# Designing a minibinder against a bacterial toxin

Target, a bacterial toxin: MKQIRFNQDKNKKLKLTRGISFDEIAEIIKKVKTTTIEHPNKERYPKQRILLAKIRNHIYAVPFVEEVEYIFLKTIYPSEKYTKKLLKVK

Starting binder: MSKKMLKIMLALLRKKLKAAKNDEEFDEVFDLIVDLLDEAYDEILEKHGGDIGGVFKEFEEVEEEFDEFFEEYLEAYEKVQKKKKKKKKS

Folding the sequences together gives this model.
Amino acid sequence: MKQIRFNQDKNKKLKLTRGISFDEIAEIIKKVKTTTIEHPNKERYPKQRILLAKIRNHIYAVPFVEEVEYIFLKTIYPSEKYTKKLLKVK
Amino acid sequence: MSKKMLKIMLALLRKKLKAAKNDEEFDEVFDLIVDLLDEAYDEILEKHGGDIGGVFKEFEEVEEEFDEFFEEYLEAYEKVQKKKKKKKKS
């Protein structure tokens, strides 16, 4: 499993202002991913991607950058679109 | 930031995205769109004063703009990668 890195000052700000932190995202990645995070070939996929995480009945989107030895989480924002799509019964 | 200003900023970033040719330029565009997203979301947070439901609902209106940009980002990256692979195969 790759190391998970992020800016500590931003982590603190996200917790205070948005009520969610990179620490919570990191725990989800470690706990829920039974499939290994594959290292996509740079020629096939960009290293800059977005993951979706479920926290307290809501879906959040997390832009990140994947490097050889780590992933770096950039921010966390809510996705009402995916909350409706993935968590509300259709 | 007004929705008009957001659309102007997105248009500028789209031009920069279309011009991106290497990993460093793609990384720069990714950082810029993340910063713009954070600014837009933080303004919505301040506006609602802790009403998370109102925050999610208002941000949903701009979420589509950012999703569209991220899809264009992937498409731009794939075009650059296809050109690299075509040179290798020929």
């Amino acid at each position: 499993m790759k190391q998970i890195r992020f800016n500590q000052d931003k982590n603190k700000k996200l917790k205070l202002t948005r009520g969610i932190s990179f620490d919570e995202i990191a725990e989800i990645i470690k706990k829920v991913k039974t499939t290994t995070i594959e290292h996509p070939n740079k020629e096939r996929y960009p290293k800059q991607r977005i993951l979706l995480a479920k926290i307290r009945n809501h879906i959040y989107a997390v832009p990140f950058v994947e490097e050889v030895e780590y992933i770096f989480l950039k921010t966390i924002y809510p996705s009402e679109k995916y909350t409706k799509k993935l968590l509300k019964v259709k | 930031m007004s929705k008009k200003m957001l659309k102007i900023m997105l248009a500028l970033l789209r031009k920069k995205l279309k011009a991106a040719k290497n990993d460093e330029e793609f990384d720069e565009v990714f950082d810029l769109i993340v910063d713009l997203l954070d600014e837009a979301y933080d303004e919505i947070l301040e506006k609602h004063g802790g009403d998370i439901g109102g925050v999610f609902k208002e941000f949903e209106e701009v979420e589509e703009e950012f999703d569209e940009f991220f899809e264009e980002y992937l498409e731009a990256y794939e075009k650059v990668q296809k050109k690299k692979k075509k040179k290798k195969k020929s």

All structures and binding effects here are computed predictions; none of these binders was made or tested.

## Glu63 to Tyr

In the starting design, the first parent, binder Glu63 hydrogen-bonded to target Ser79 and the backbone of Glu80 and Lys81. With Tyr there, the design came out behind in the prediction. The ring lay against target Tyr77 and Pro78, but this packing probably could not repay the lost hydrogen bonds.

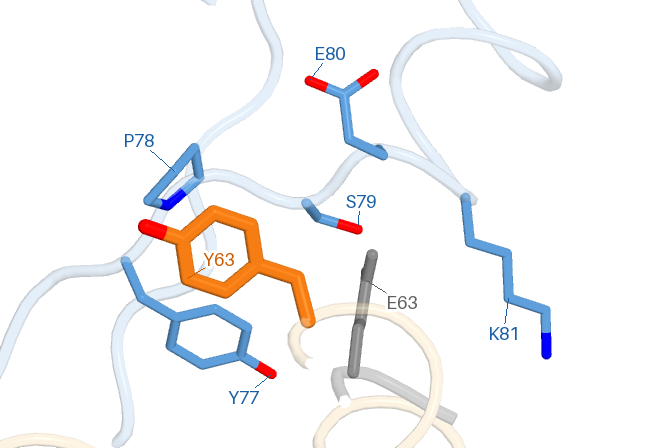
Glu63 to Tyr near target Tyr77 to Lys81, with the old side chain gray, the new one orange and target residues blue. Throughout, dashed lines are the polar contacts of just the one model drawn; only those that persist from model to model count as bonds in the text.

## Asp38 to Ile, Glu60 to Val, Glu64 to Lys, Lys85 to Asn

Binder Asp38 formed salt bridges with target Lys10 and Arg18 and a hydrogen bond with Thr75. Glu60 paired with target Lys84, Glu64 grazed Lys81, and Lys85 touched Glu43. The predicted effect was strongly negative. No reliable binding arrangement emerged, plausibly because acids facing a basic surface had been removed, though no single mutation can be blamed.

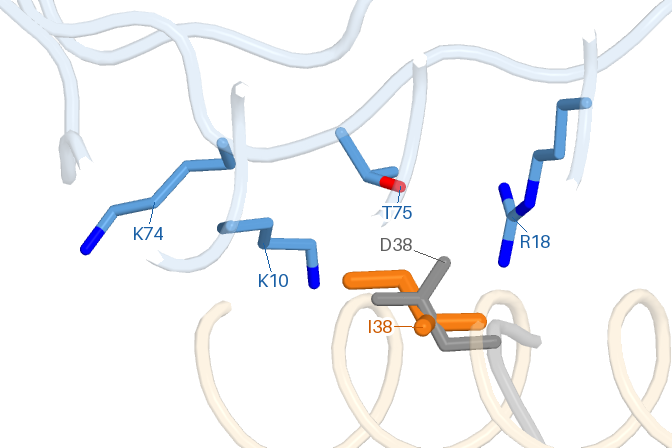
Asp38 to Ile, overlaid on the parent's pose, near target Lys10, Arg18 and Thr75.

## Phe30 to Tyr, Leu37 to Met, Glu60 to Asp, Tyr77 to Leu

Binder Phe30 rested on target Gln48, Pro63 and Val65, and Leu37 on target Tyr77. Glu60 reached the target's Glu80 and Lys84, while the binder's own Tyr77 covered Tyr45 and Pro46. The modelled interaction got weaker. Tyr30 traded its packing for hydrogen bonds to the target backbone, and Met37 kept its contact. The shorter Asp60 lost the salt bridge and Leu77 lost steady contact, so several losses may have added up.

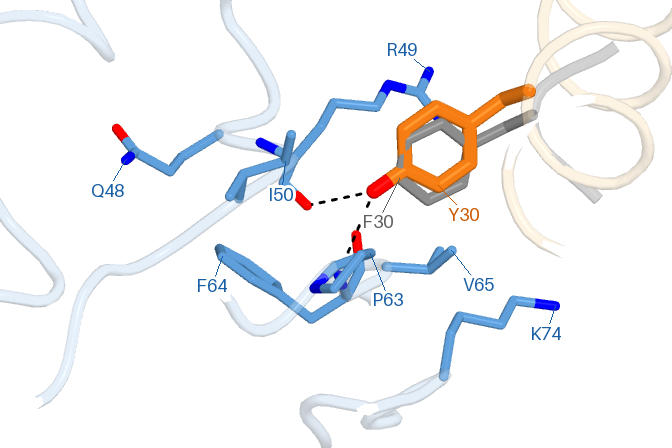
Phe30 to Tyr among target Gln48, Arg49, Pro63, Phe64 and Val65.

## Leu37 to Arg

Binder Leu37, in the second helix, leaned on target Tyr77. Arg was predicted to destabilize the complex. It still touched that ring, but binder Val34, Leu45 and Phe56 each lost some packing. A long, positive side chain probably fits poorly so near the target's basic residues.

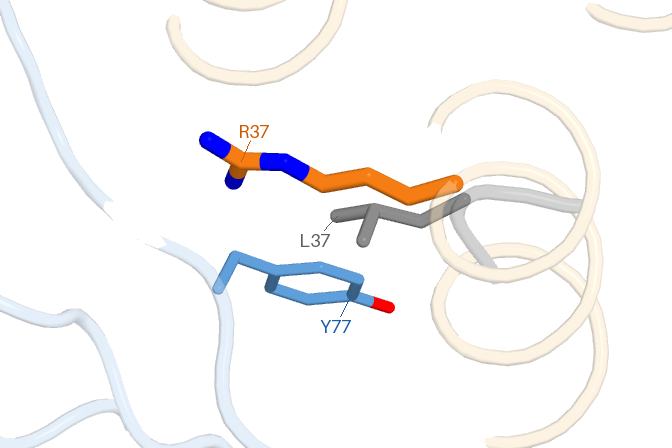
Leu37 to Arg beside target Tyr77.

## Tyr41 to Phe

Binder Tyr41 packed against target Arg18 and Pro78. The prediction was essentially unchanged by Phe, and the parent stayed. The new ring kept the same partners, suggesting that the hydroxyl contributed little.

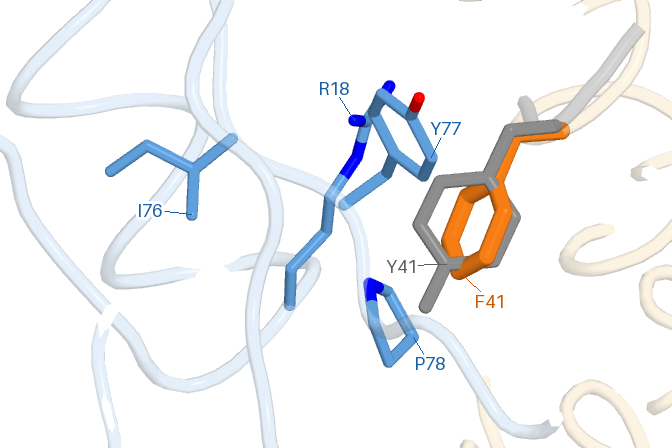
Tyr41 to Phe near target Arg18 and Pro78.

## Phe56 to Thr, Glu64 to Gln, Asp67 to Tyr, Tyr77 to Glu

In the binder's third helix, Phe56 lay on target His58 and Pro78, Glu64 brushed Lys81, Asp67 formed a salt bridge with that lysine, and Tyr77 covered Tyr45 and Pro46. This design was expected to be a much weaker binder. It shifted on the target, with Thr56 meeting Glu80, Gln64 bonding to Lys81, Tyr67 touching Tyr82 and Glu77 pairing with Arg49. These contacts apparently could not replace the original aromatic packing and salt bridge.

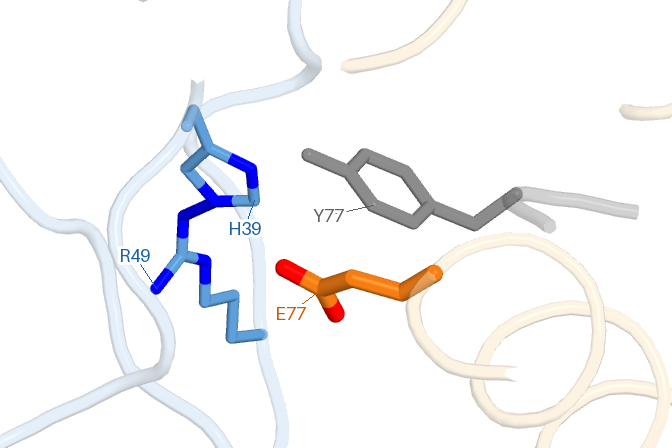
Tyr77 to Glu near target His39 and Arg49, with the old binder overlaid on the new pose.

## Asp27 to Asn

Binder Asp27 hydrogen-bonded to target Gln48. Asn left the modelled interaction about as strong as before and was not adopted. The amide preserved the bond, so the charge seemed dispensable here.

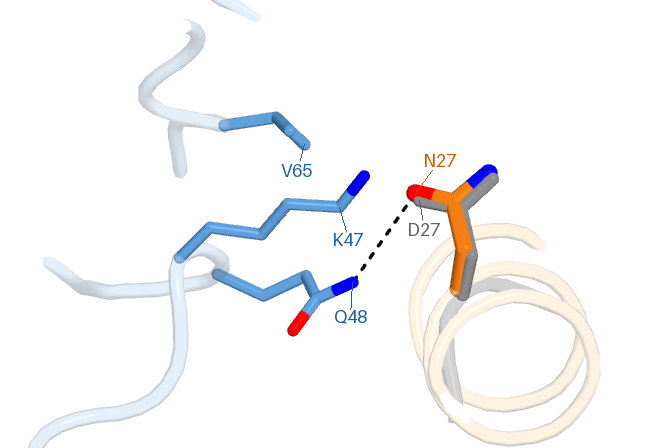
Asp27 to Asn beside target Lys47, Gln48 and Val65.

## Val34 to Leu, Leu37 to Tyr, Asp42 to Trp, Tyr77 to Asp

Binder Val34 nestled against target Pro63, Lys74 and Thr75, and Leu37 against target Tyr77. Asp42 paired with the target's Lys13 and Arg18, and binder Tyr77 lay over Tyr45 and Pro46. The design fell far behind in the prediction, with no dependable placement on the target. Crowding by the larger side chains and loss of the salt bridges are both possible causes.

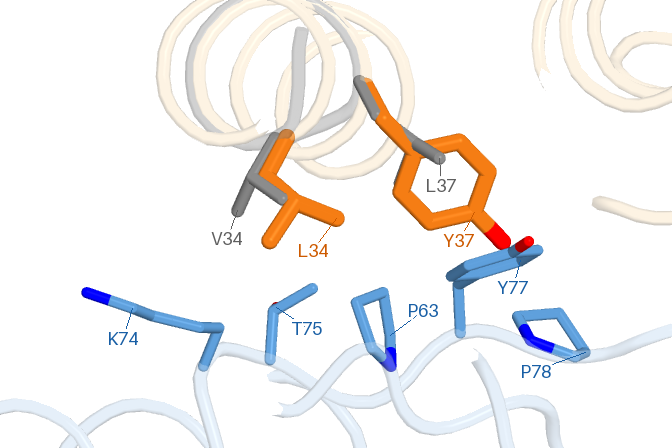
Val34 to Leu and Leu37 to Tyr, overlaid on the parent's pose, near target Pro63, Lys74, Thr75 and Tyr77.

## Phe30 to His, Phe56 to Leu, Glu60 to Tyr, Gln81 to Met

Binder Phe30 contacted target Gln48, Pro63 and Val65, and Phe56 contacted His58 and Pro78. Glu60 paired with target Lys84, while Gln81 only skimmed Glu43. Together the mutations had a negative predicted effect. His30 retained only Val65, Leu56 kept its partners and added Glu80, Tyr60 gave up the salt bridge for packing, and Met81 made no lasting contact. The losses at positions 30 and 60 are plausible explanations.

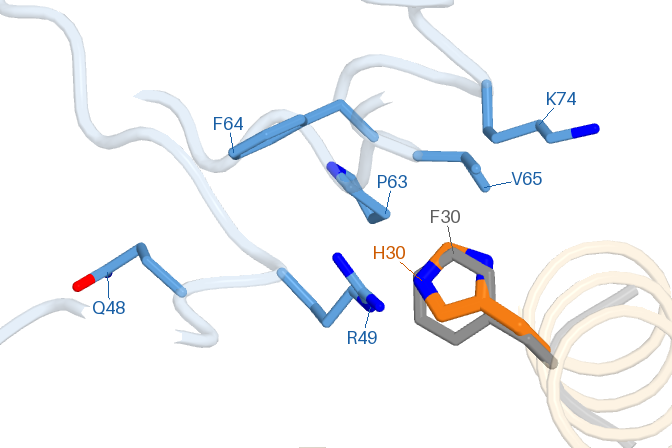
Phe30 to His among target Gln48, Pro63 and Val65.

## Phe30 to Trp

Binder Phe30 sat on the patch formed by target Gln48, Pro63 and Val65. Trp was predicted to stabilize the complex, and this design became the parent. The indole kept Gln48 and Pro63 and reached Arg49 and Ile50 in place of Val65. Its broader face probably covered these target strands more fully than the smaller rings had.

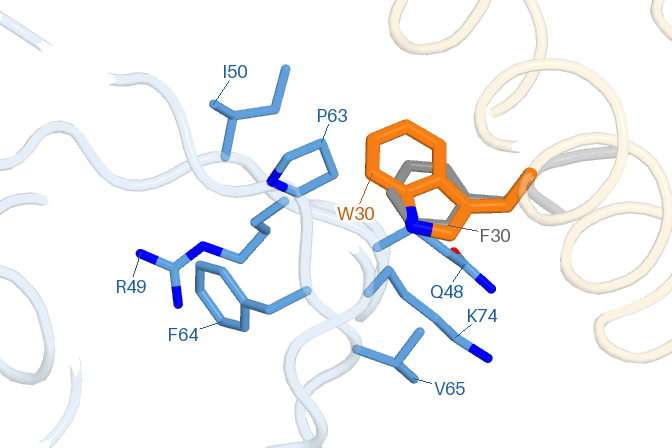
Phe30 to Trp among target Gln48, Arg49, Ile50, Pro63 and Val65.

## Leu37 to Asp, Phe59 to Tyr, Glu63 to Gln, Tyr73 to Phe

Binder Leu37 and Phe59 both touched target Tyr77. Glu63 hydrogen-bonded to the target's Ser79 loop, and Tyr73 lay on Pro46 and Gln48, bonding to the latter. The modelled interaction got much weaker. Asp37 left the target's ring for a salt bridge with Arg18, and Tyr59 added contact with Pro78. Gln63 and Phe73 still packed but lost their hydrogen bonds, and binder Asp67 lost its bridge to Lys81. Those losses likely outweighed the gains.

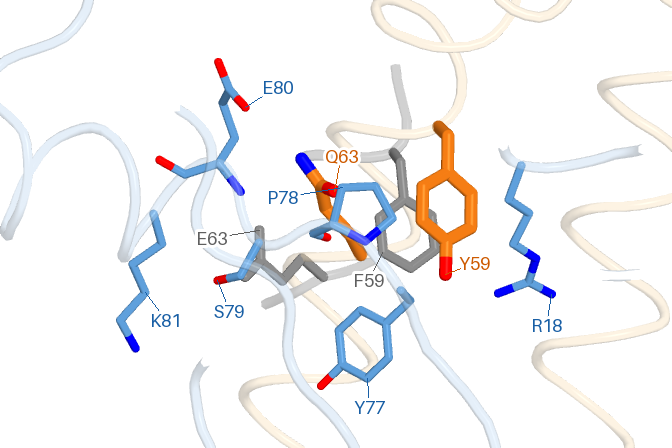
Glu63 to Gln and Phe59 to Tyr near target Arg18 and Tyr77 to Lys81.

## Tyr73 to Asn

Binder Tyr73 offered both a ring for target Pro46 and Gln48 and a hydrogen bond to Gln48. With Asn, a far weaker binder was expected. The new residue held no steady contact and the binder shifted, suggesting that a short polar group could not span the gap.

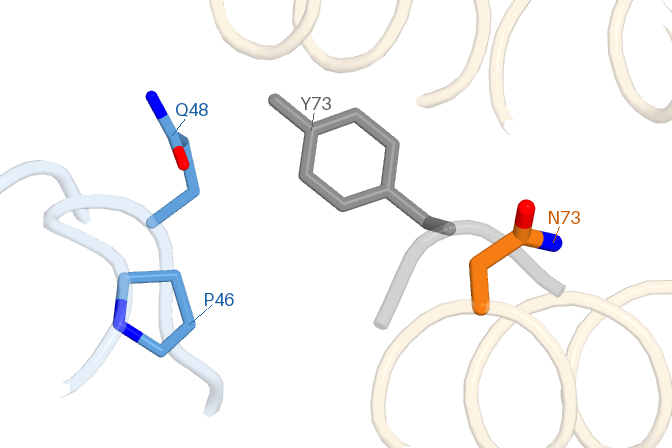
Tyr73 to Asn near target Pro46 and Gln48.

## Tyr73 to Ala

The same binder tyrosine, against target Pro46 and Gln48, was trimmed to a methyl group. This was predicted to destabilize the complex greatly. Ala lost touch with the target, and binder Asp27 also lost its links to Lys47 and Gln48. Both substitutions point to Tyr73 as an anchor for this end of the interface.

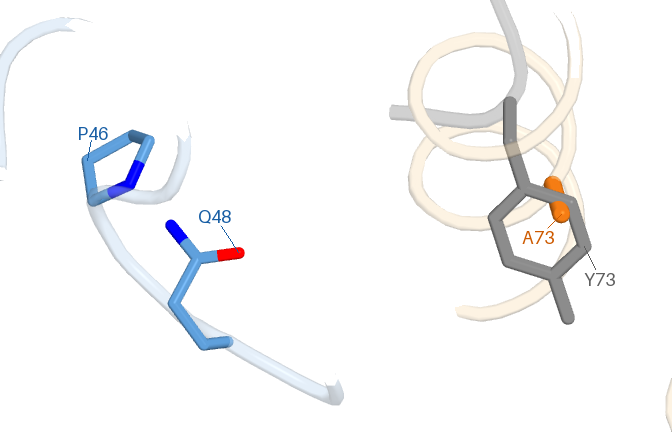
Tyr73 to Ala near target Pro46 and Gln48.

## Lys85 to Arg

Binder Lys85, near the C-terminus, had no steady target contact in this parent. The predicted effect of Arg was about neutral, and it was not kept. It touched target Arg44, where repulsion between like charges may have offset the packing.

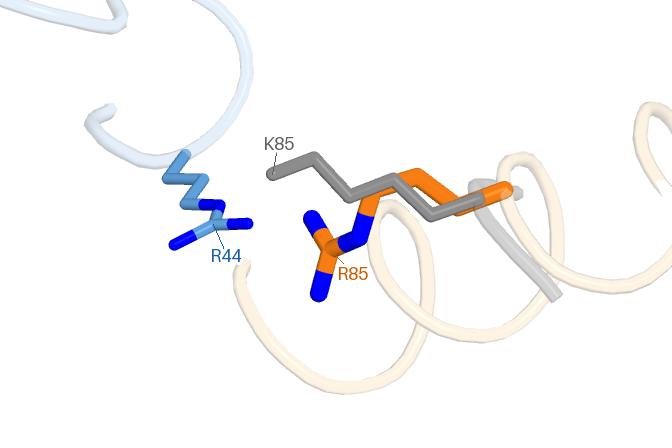
Lys85 to Arg beside target Arg44.

## Leu37 to Ile, Tyr41 to Leu, Gly54 to Lys, Leu74 to His

Binder Leu37 touched target Tyr77, Tyr41 touched Arg18 and Pro78, and Leu74 touched Pro46; Gly54 had no regular partner. The design came out ahead in the prediction and became the parent. Ile37 kept its contact, Leu41 added target Tyr77, and Lys54 remained free. His74 retained Pro46 and hydrogen-bonded to the backbone of target Gln48, while binder Trp30 gained a bond to the backbone of Phe64. Closer packing and these bonds may both have helped, but this design alone could not separate them.

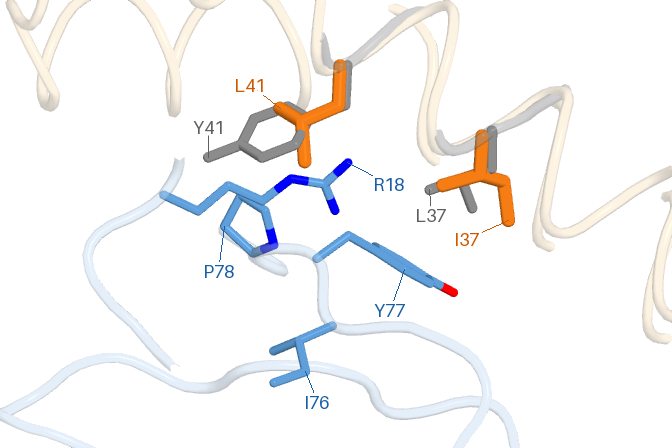
Tyr41 to Leu and Leu37 to Ile near target Arg18, Tyr77 and Pro78.

## Leu41 to Phe

Binder Leu41 fitted against target Arg18, Tyr77 and Pro78. Phe put the design behind its parent in the prediction. The ring kept these partners, but binder Trp30 lost its backbone hydrogen bond and Asp42 its salt bridge to target Lys13. Since Phe had earlier matched Tyr, the site may accept either ring yet, in this background, let the helix sit better with the smaller Leu.

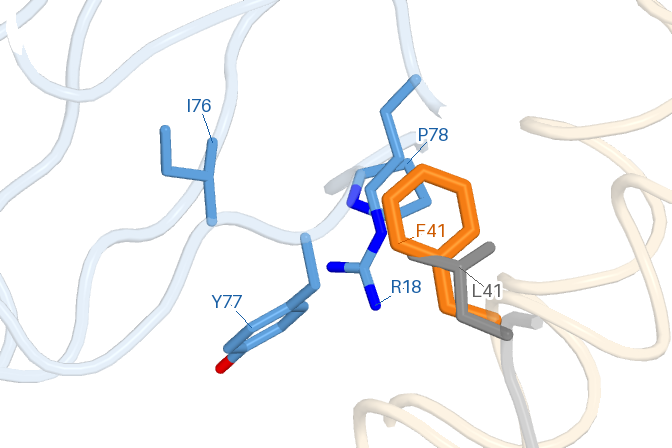
Leu41 to Phe near target Arg18, Tyr77 and Pro78.

## What this target wants from a binder

The best design in the predictions carried Phe30 to Trp, Leu37 to Ile, Tyr41 to Leu, Gly54 to Lys and Leu74 to His.

Final binder: MSKKMLKIMLALLRKKLKAAKNDEEFDEVWDLIVDLIDEALDEILEKHGGDIGKVFKEFEEVEEEFDEFFEEYHEAYEKVQKKKKKKKKS

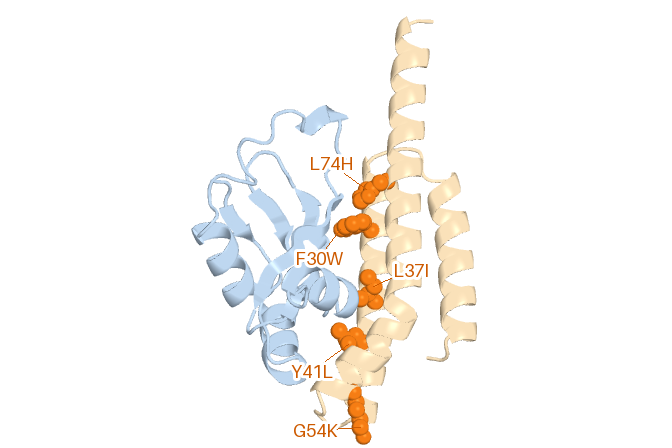
The final complex, with the target pale blue, the binder pale orange and side chains that differ from the start as orange spheres.

The predictions favor large aromatics at binder positions 30 and 73: Trp across target Gln48 to Ile50 and Pro63, and Tyr against Gln48. Beside them, His74 can bond to the target backbone, though it was never tried alone. Modest aliphatic side chains suit binder positions 34, 37 and 41, and together with Phe56 and Phe59 they cover the target from Lys74 to Pro78.

Around this packing, the models favor acids. Binder Asp31, Asp38, Asp42, Glu60 and Asp67 paired with target lysines and Arg18, although their individual worth was not isolated, and Glu63 hydrogen-bonded to the Ser79 loop. Binder positions 27 and 85 tolerated conservative changes.

The predictions argue against shrinking binder Tyr73, placing Arg at 37, trading Glu63 for a ring, restoring a ring at 41, or removing several acids at once.